User: How does this antibody Fv sit on its target, a YciI family protein from Solirubrobacterales?

Starting design: VH: QVQLVESGGGVVQPGRSLRLSCAASGFLFKFYSMHWVRQTPDRGLEWVAIIYADLDKEFYADSVKGRFTISRDNYKNTLYLQMNSLRAEDTAVYFCARPGGSSGTVSSELYWGQGTLVTVSS VL: DIQMTQSPSTLSASVGDRVTITCRASQSISNYLAWYQQKPGKAPKLLIYKASNLHTGVPSRFSGSGSGTEFTLTISGLQPDDFVTYYCLQVYKGYTFGQGTKVEIK

Target: MFVLSLTYIVDLEEVDRVRDDHLAWISTQYEAGRFIASGPKVPRTGGVILAKAMPRDELDEVIASDPFTREGIATYNVAQFTATTTADELAALQERV

Computed backbone of the complex, before any changes:
Amino acid sequence: MFVLSLTYIVDLEEVDRVRDDHLAWISTQYEAGRFIASGPKVPRTGGVILAKAMPRDELDEVIASDPFTREGIATYNVAQFTATTTADELAALQERV
Amino acid sequence: QVQLVESGGGVVQPGRSLRLSCAASGFLFKFYSMHWVRQTPDRGLEWVAIIYADLDKEFYADSVKGRFTISRDNYKNTLYLQMNSLRAEDTAVYFCARPGGSSGTVSSELYWGQGTLVTVSS
Amino acid sequence: DIQMTQSPSTLSASVGDRVTITCRASQSISNYLAWYQQKPGKAPKLLIYKASNLHTGVPSRFSGSGSGTEFTLTISGLQPDDFVTYYCLQVYKGYTFGQGTKVEIK
Repeated sequence: MFVLSLTYIVDLEEVDRVRDDHLAWISTQYEAGRFIASGPKVPRTGGVILAKAMPRDELDEVIASDPFTREGIATYNVAQFTATTTADELAALQERV
Repeated sequence: QVQLVESGGGVVQPGRSLRLSCAASGFLFKFYSMHWVRQTPDRGLEWVAIIYADLDKEFYADSVKGRFTISRDNYKNTLYLQMNSLRAEDTAVYFCARPGGSSGTVSSELYWGQGTLVTVSS
Repeated sequence: DIQMTQSPSTLSASVGDRVTITCRASQSISNYLAWYQQKPGKAPKLLIYKASNLHTGVPSRFSGSGSGTEFTLTISGLQPDDFVTYYCLQVYKGYTFGQGTKVEIK
């Protein structure tokens, strides 16, 4: 699984001009089954996306297709982990080594 | 199929109120900012209001600020426009609209409903 | 609100002509401008976004240019279906349509 930490590199007014494109892109990733949860950081300095396991080259293409990447709005920090333990209600996300 | 269906238009006297509804289907409604736009033969297209996706934020055209309220119900996939203190100049066809582009590159492309007619006359 | 002044209001031309439509913004909107076409009884259709980008499926006779406060839509070689109404739309801060330009047969 991946934790994608987005950091805004422009002011919020500029972020908001691209935000509808970004959210439409987010919607397509949920429909494709790639994303589990996402939302803005508190305070609003970026966003976080929790993504299912996938090949890293596929993830890199997904990130490159984000309007925030294409328009220079945000940068991604990627943390990969193996979800060996989950809460019971999230057992379907559990990964085995 | 994306669908937007407006309703609630009609004939009203000046100073009265109307509430418009827009039923949305065929997309994940909660991810989209939603708009109201109106059109008349003599003034053309006029943007009215936006309610942003997942922000507690609305923005209005100066011509309707203080009189109109945009709202949404993400459980019912429905957009609303509460129109108070209606004036003759508010007579128009009212459209709800969604930002276009499932590819994420064309937010200025609006997907439009069929519209609902509001007539404000004495 | 950002004001959008579109000109001309009406344009008379013949099939095959090259025409231009202008929009002027009351303040800089960078390149956050779109051009729409609307046929009678139909929803507006996007032609150009971000001032100069041709939308998918739009014929190459349509082109857009400009940035800041002045923008143009050019139609090179008018076709019969092009004798309709055109709007500019700023999306920099809020949304504002121009007044529209009706292109008519001479």

Expert: It lies against a mostly helical surface. Every structure and binding verdict here comes from computation, not experiment. Binder residues carry H: (heavy) or L: (light), target residues have no prefix, and numbering is sequential along each chain.

H:Leu28, H:Phe31 and H:Tyr32 cover the stretch from Ala24 to Glu31. Salt bridges join H:Asp54 to Arg19, H:Lys57 to Asp16 and L:Lys50 to Glu71. H:Ser33 and H:Ser107 hydrogen-bond to Asp20 and Asp21 respectively, while L:Tyr32 and L:Tyr92 rest against Arg17.

User: H:Ser33 bonds to Asp20, H:Lys57 pairs with Asp16, and H:Gly104 grazes Asp21 and Pro67. Do H:p.Ser33Lys, H:p.Lys57Phe and H:p.Gly104Asn enhance binding?

Expert: No, predicted binding is greatly diminished. The mutant has no reliable pose, so the loss of those polar contacts is only a possible cause.

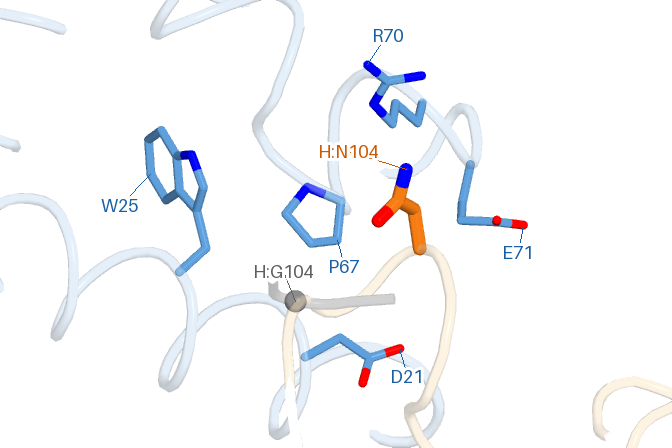
H:p.Gly104Asn near Asp21 and Pro67, with the old residue gray, the new orange and the target blue. Here and below, any dashes link polar atoms that lie close in one sampled model; the text goes by what most predictions agree on, which may be fewer bonds.

User: H:Leu55 lies against Arg19 and Arg44. Is H:p.Leu55Ile, with H:p.Ser33Asp at the Asp20 contact, an improvement?

Expert: No, a large predicted step backward. The model cannot place this mutant confidently, leaving the cause unresolved.

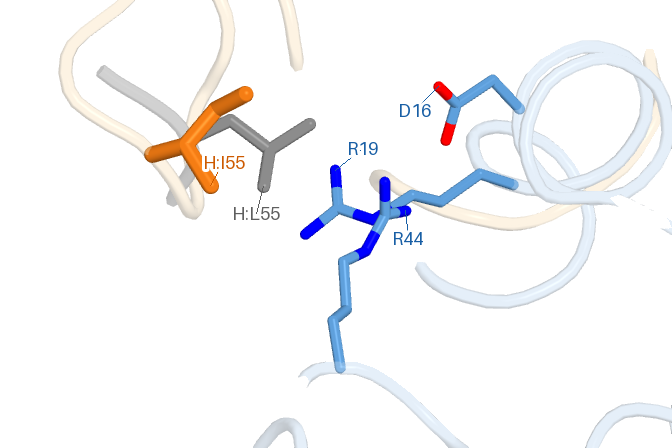
H:p.Leu55Ile beside Asp16, Arg19 and Arg44.

User: H:Tyr32 covers Ala24 and Ser27, next to the H:Ser33 bond with Asp20. If the baseline acquires H:p.Tyr32Asp and H:p.Ser33Arg, which way does binding move?

Expert: Sharply downward, the model predicts. No dependable pose emerges; losing the ring or crowding H:33 may contribute.

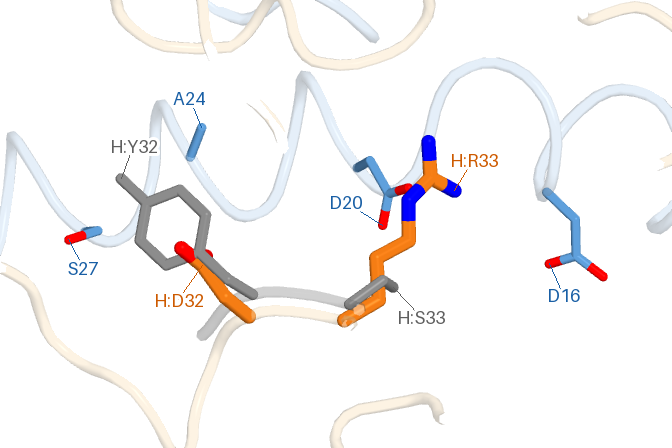
H:p.Ser33Arg and H:p.Tyr32Asp with Asp20, Ala24 and Ser27.

User: H:Thr105 brushes Asp21, and L:Tyr95 brushes Asp20. Before I order H:p.Thr105Ser with L:p.Tyr95Val, do they hurt binding?

Expert: No, they are predicted to help, and both enter the baseline. H:Ser105 still brushes Asp21, L:Val95 makes no lasting contact, and H:Asp54 gains packing against Leu23. Smaller side chains may let the loops settle, though the contacts explain little.

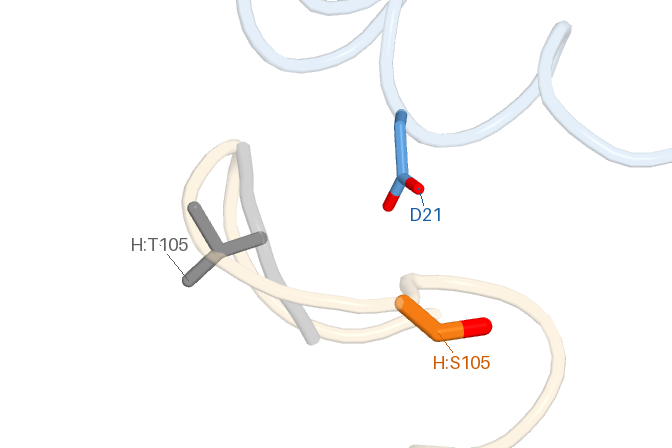
H:p.Thr105Ser beside Asp21.

User: H:Asp54 pairs with Arg19 and touches Leu23; H:Ser103 has no stable contact. Is binding enhanced by H:p.Asp54Asn with H:p.Ser103Asp?

Expert: No, it is diminished in the prediction. H:Asn54 only skims Arg19, Leu23 and Pro40, and H:Asp103 finds no partner. A neutral amide cannot keep the salt bridge, which probably matters.

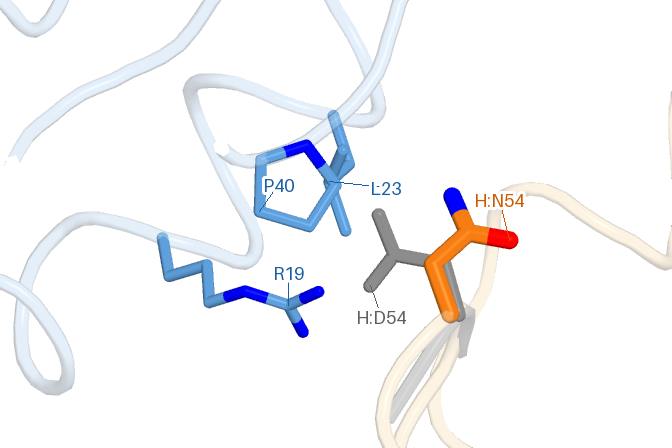
H:p.Asp54Asn with Arg19, Leu23 and Pro40.

User: H:Phe31 covers Ile26, Ser27 and Tyr30, H:Ala53 has a backbone hydrogen bond with Arg19, and L:Tyr92 holds Arg17. Would H:p.Phe31Trp, H:p.Ala53Ile and L:p.Tyr92Glu improve on the baseline?

Expert: No, a major computed step backward. Without a trustworthy pose, crowding and lost aromatic packing remain guesses.

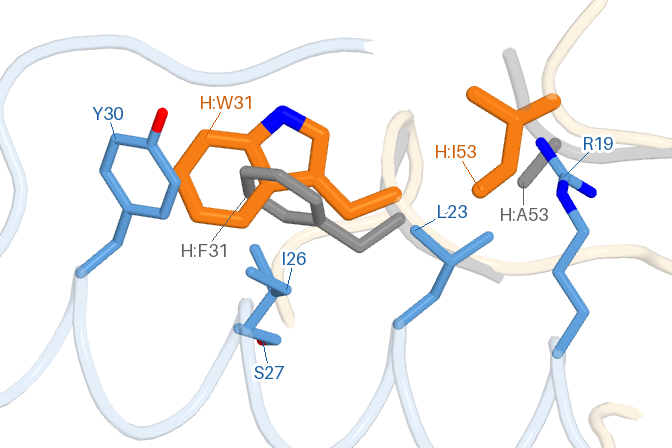
H:p.Phe31Trp and H:p.Ala53Ile with Arg19, Ile26, Ser27 and Tyr30.

User: H:Ser33 bonds to Asp20, H:Gly104 skims Asp21 and Arg70, and H:Ser105 skims Asp21. Where would H:p.Ser33His, H:p.Gly104Tyr and H:p.Ser105Arg move binding?

Expert: Far downward, by prediction. Placement is uncertain; three larger residues together may simply not fit.

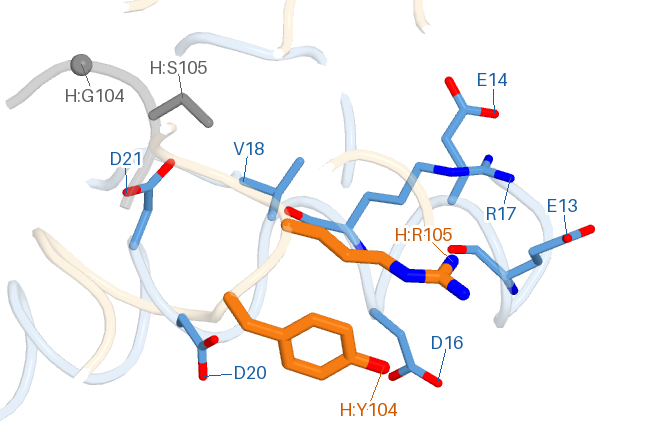
H:p.Gly104Tyr and H:p.Ser105Arg with Arg17, Asp20 and Asp21.

User: H:Leu28 meets Glu31, H:Tyr32 covers Ala24 and Ser27, H:Ser102 grazes Ala24, and L:Tyr92 holds Arg17. Would H:p.Leu28Trp, H:p.Tyr32Phe, H:p.Ser102Pro and L:p.Tyr92Arg hurt?

Expert: Yes, modelled binding suffers badly, despite polar contacts gained elsewhere. H:Trp28 moves to Tyr30, H:Phe32 keeps both contacts, and H:Pro102 grazes Asp21. L:Arg92 pairs with Glu14 but loses the backbone hydrogen bond with Arg17 and sets a positive charge against it, a plausible penalty.

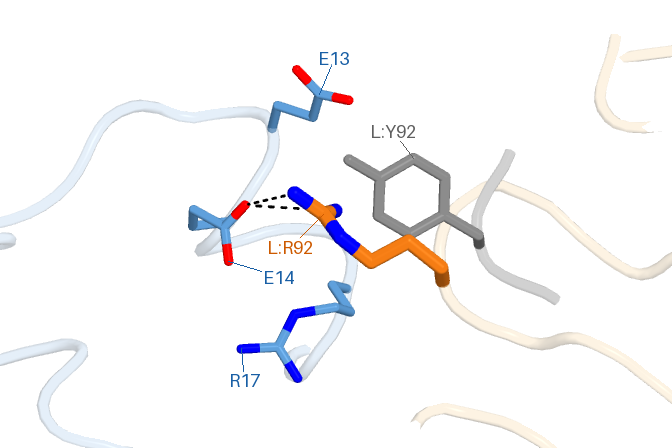
L:p.Tyr92Arg with Glu13, Glu14 and Arg17.

User: H:Gly100 grazes Ala24, while H:Tyr32, H:Leu55 and L:Tyr92 rest on the Ala24, Arg19 and Arg17 patches respectively. Do H:p.Tyr32Ala, H:p.Leu55Thr, H:p.Gly100Asp and L:p.Tyr92Ile enhance binding?

Expert: No, it is expected to be much diminished. No convincing pose appears, perhaps because three packing side chains shrink at once.

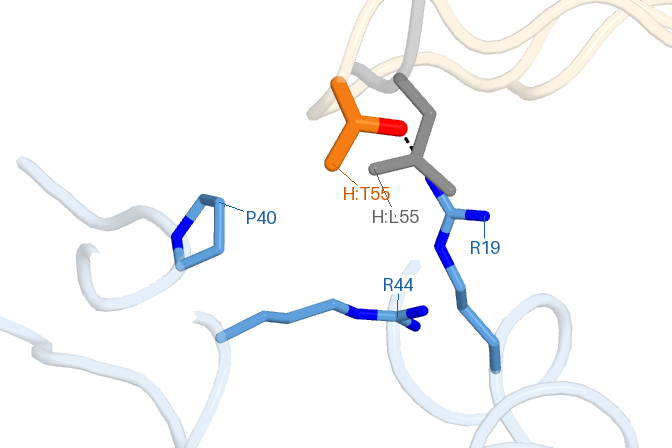
H:p.Leu55Thr with Arg19, Pro40 and Arg44.

User: Is it an improvement to combine H:p.Tyr32His, at the Ala24 and Ser27 contact, with H:p.Leu55Thr, at Arg19 and Arg44?

Expert: No, a predicted step backward. H:His32 keeps only Ala24, H:Thr55 scarcely reaches Arg19, and H:Asp54 leaves Leu23. Both mutated sites may prefer more hydrophobic surface.

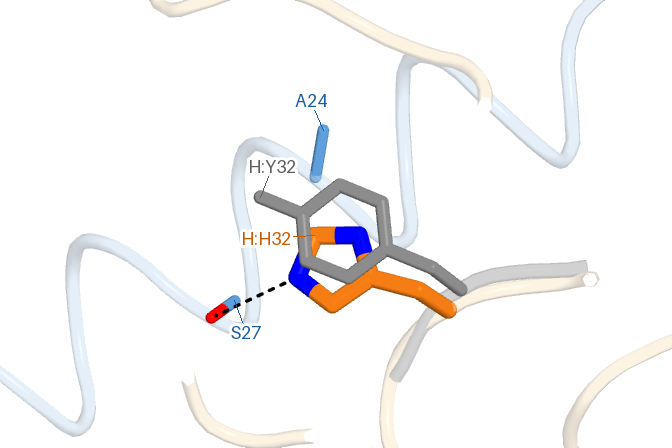
H:p.Tyr32His beside Ala24 and Ser27.

User: H:Tyr52 brushes Arg19, H:Ser105 brushes Asp21, and H:Val106 has a backbone hydrogen bond with Asp21. With H:p.Tyr52Gln, H:p.Ser105Glu and H:p.Val106Trp, where does binding go?

Expert: Probably nowhere; the prediction stays flat and the baseline stands. H:Gln52 skims Asp16 and Arg19, and the other two skim Asp21. The hydrogen bond and the Leu23 packing disappear, so the contacts do not explain the tie.

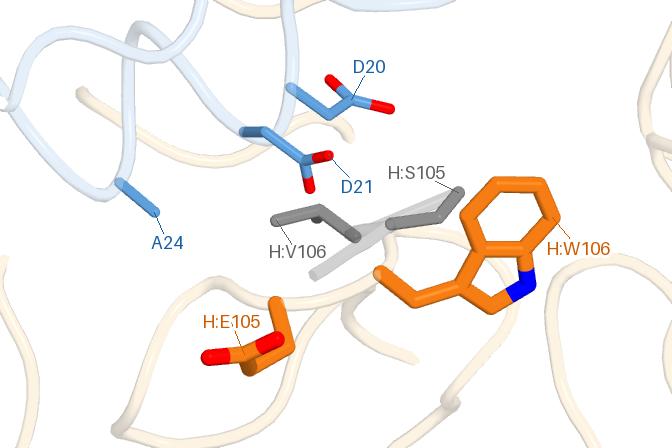
H:p.Val106Trp and H:p.Ser105Glu with Asp20, Asp21 and Ala24.

User: H:Ser105 grazes Asp21, and L:Tyr92 both packs and hydrogen-bonds with Arg17. Before I order H:p.Ser105Tyr with L:p.Tyr92Leu, do they hurt?

Expert: Yes, predicted binding suffers. H:Tyr105 only brushes Asp21 and Arg70, while L:Leu92 touches Arg17 without the backbone bond. That loss may contribute, as may H:Asp54 leaving Leu23.

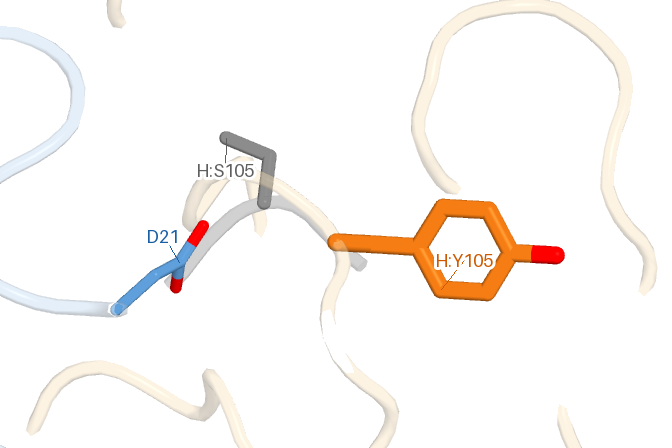
H:p.Ser105Tyr beside Asp21.

User: Take H:p.Ser33Gly at the Asp20 bond, H:p.Leu55Pro at Arg19 and Arg44, H:p.Ser105Lys by Asp21, and L:p.Tyr92Phe at Arg17. Is binding enhanced?

Expert: No, computed binding is severely diminished. Glycine and proline could disturb the loop shapes, but there is no reliable pose to check.

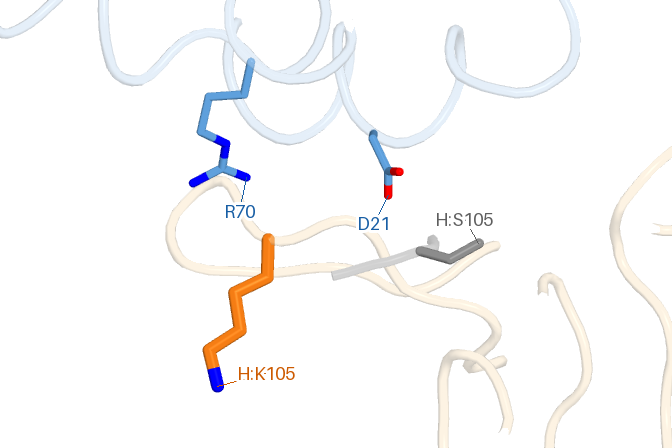
H:p.Ser105Lys with Asp21 and Arg70.

User: H:Tyr32 covers Ala24 and Ser27, H:Ser33 bonds to Asp20, H:Leu55 meets Arg19 and Arg44, and H:Leu110 has no stable contact. Are H:p.Tyr32Phe, H:p.Ser33Asp, H:p.Leu55Ile and H:p.Leu110Ser an improvement?

Expert: Yes, a predicted improvement, and all four join the baseline. H:Phe32 keeps both contacts, H:Asp33 pairs with Arg19 despite nearby Asp20, and H:Ile55 rests on Pro40 and Arg44. H:Ser110 stays unengaged. H:Asp54 leaves Leu23, but H:Tyr52 now bonds to Asp16 and packs against it and Arg19.

A closer fit around Arg19 may explain the gain. The same H:33 and H:55 mutations fare badly on the starting design, so their effect appears to depend on the surrounding sequence.

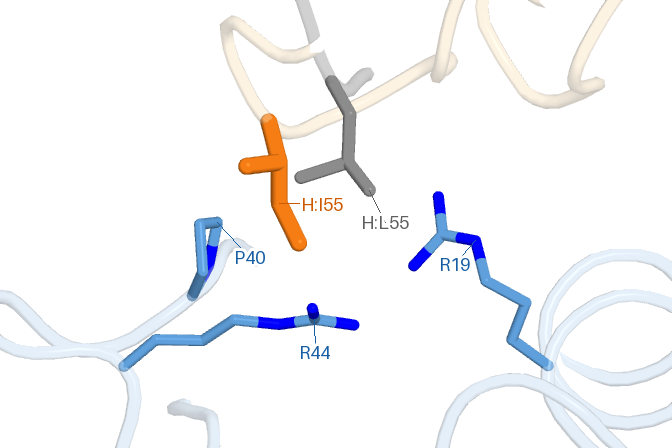
H:p.Leu55Ile with Arg19, Pro40 and Arg44.

User: H:Leu28 lies on Glu31, and H:Ser108 skims Ala24. If the baseline acquires H:p.Leu28Asp and H:p.Ser108Leu, which way does binding move?

Expert: Steeply downward, in the model. Neither new residue holds a contact, the pose shifts, H:Phe32 loses Ser27, and H:Asp54 loses Pro40. Repulsion between H:Asp28 and Glu31 is a plausible trigger.

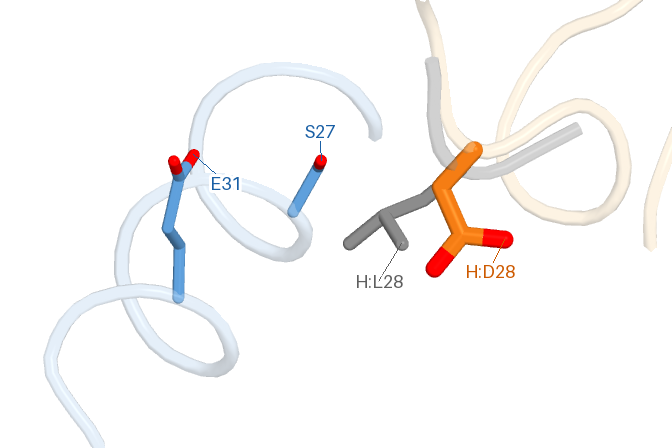
H:p.Leu28Asp with Ser27 and Glu31.

User: H:Asp54 engages Arg19 and Pro40, H:Ile55 covers Pro40 and Arg44, and H:Gly101 grazes Asp21. Would H:p.Asp54Glu, H:p.Ile55Gly and H:p.Gly101Asp hurt?

Expert: Yes, predicted binding suffers greatly. H:Glu54 keeps only the salt bridge, H:Gly55 loses contact, H:Asp101 brushes Ala24, and H:Tyr52 stops packing against Asp16. Charge pairing apparently cannot make up for lost packing.

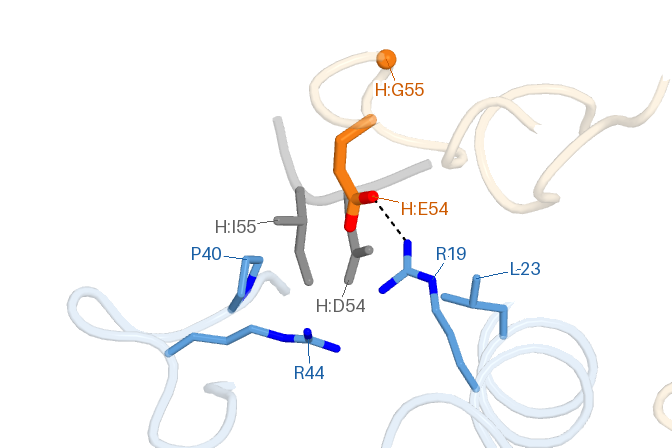
H:p.Asp54Glu and H:p.Ile55Gly with Arg19, Pro40 and Arg44.

User: H:Pro99 skims Asp20, H:Ser102 has a backbone hydrogen bond with Asp21, and L:Tyr32 rests on Arg17. Do H:p.Pro99Glu, H:p.Ser102Tyr and L:p.Tyr32Pro enhance binding?

Expert: No, modelled binding is greatly diminished. All three disengage, H:Tyr52 loses Asp16, and H:Asp54 trades Pro40 for Leu23. Removing one proline and adding another may reshape both loops.

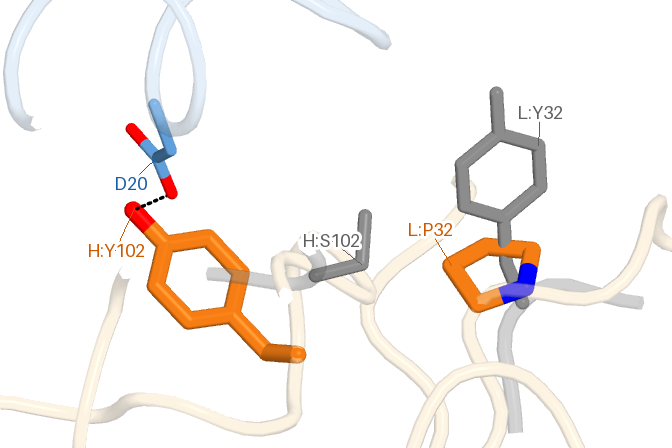
H:p.Ser102Tyr and L:p.Tyr32Pro with Asp20.

User: H:Ser102 bonds to Asp21, H:Ser103 only grazes it, and L:Val91 has no lasting contact. Would H:p.Ser102Ala, H:p.Ser103Thr and L:p.Val91Arg improve on the baseline?

Expert: Yes, a predicted improvement, and all three are kept. H:Ala102 retains the backbone bond, H:Thr103 hydrogen-bonds to Asp21 and packs against it and Glu71, and L:Arg91 forms a salt bridge with Asp20. Elsewhere, H:Asp33 gains packing with Arg19 and H:Val106 with Pro67, while L:Lys50 regains Glu71. Better pairing of the target's acids probably helps, though no single mutation can be credited.

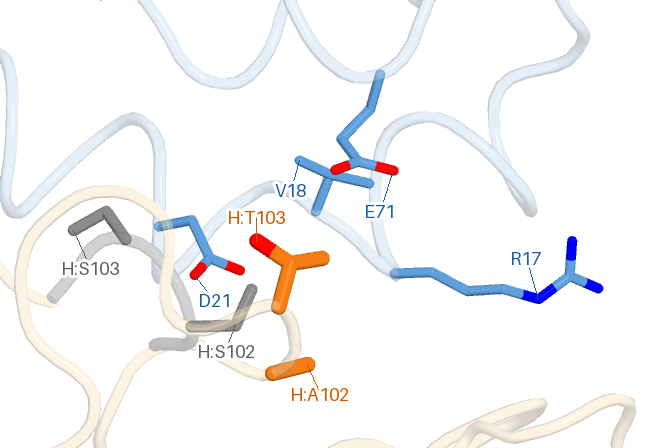
H:p.Ser103Thr and H:p.Ser102Ala with Asp21 and Glu71.

User: Which design is best overall?

Expert: This latest baseline, predicted to bind far better than the start: VH: QVQLVESGGGVVQPGRSLRLSCAASGFLFKFFDMHWVRQTPDRGLEWVAIIYADIDKEFYADSVKGRFTISRDNYKNTLYLQMNSLRAEDTAVYFCARPGGATGSVSSESYWGQGTLVTVSS VL: DIQMTQSPSTLSASVGDRVTITCRASQSISNYLAWYQQKPGKAPKLLIYKASNLHTGVPSRFSGSGSGTEFTLTISGLQPDDFVTYYCLQRYKGVTFGQGTKVEIK

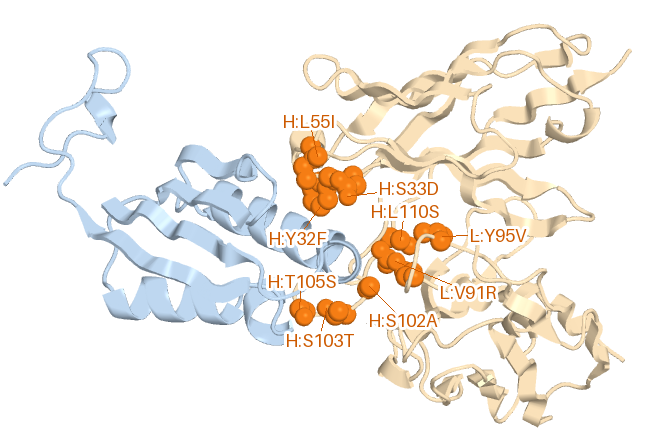
The final complex, with the target pale blue, the binder pale orange and side chains that differ from the start as orange spheres.

User: What does this target want from a binder?

Expert: The predictions favor hydrophobic cover from Ala24 to Glu31, with leucine at H:28 and aromatic rings at H:31 and H:32. Around Arg19 they favor aspartate at H:54 and, in a suitable background, H:33, alongside H:Tyr52 and a sizeable aliphatic residue at H:55 reaching Arg44. Asp20 suits a positive charge at L:91, Asp21 suits hydrogen-bond donors along H:102 to H:104, and Arg17 suits tyrosines at L:32 and L:92.

They disfavor an acid at H:28, neutralizing H:54, shrinking H:55, losing the six-membered ring at H:32 and replacing L:Tyr92. Every mutant combines mutations, so each preference remains an inference.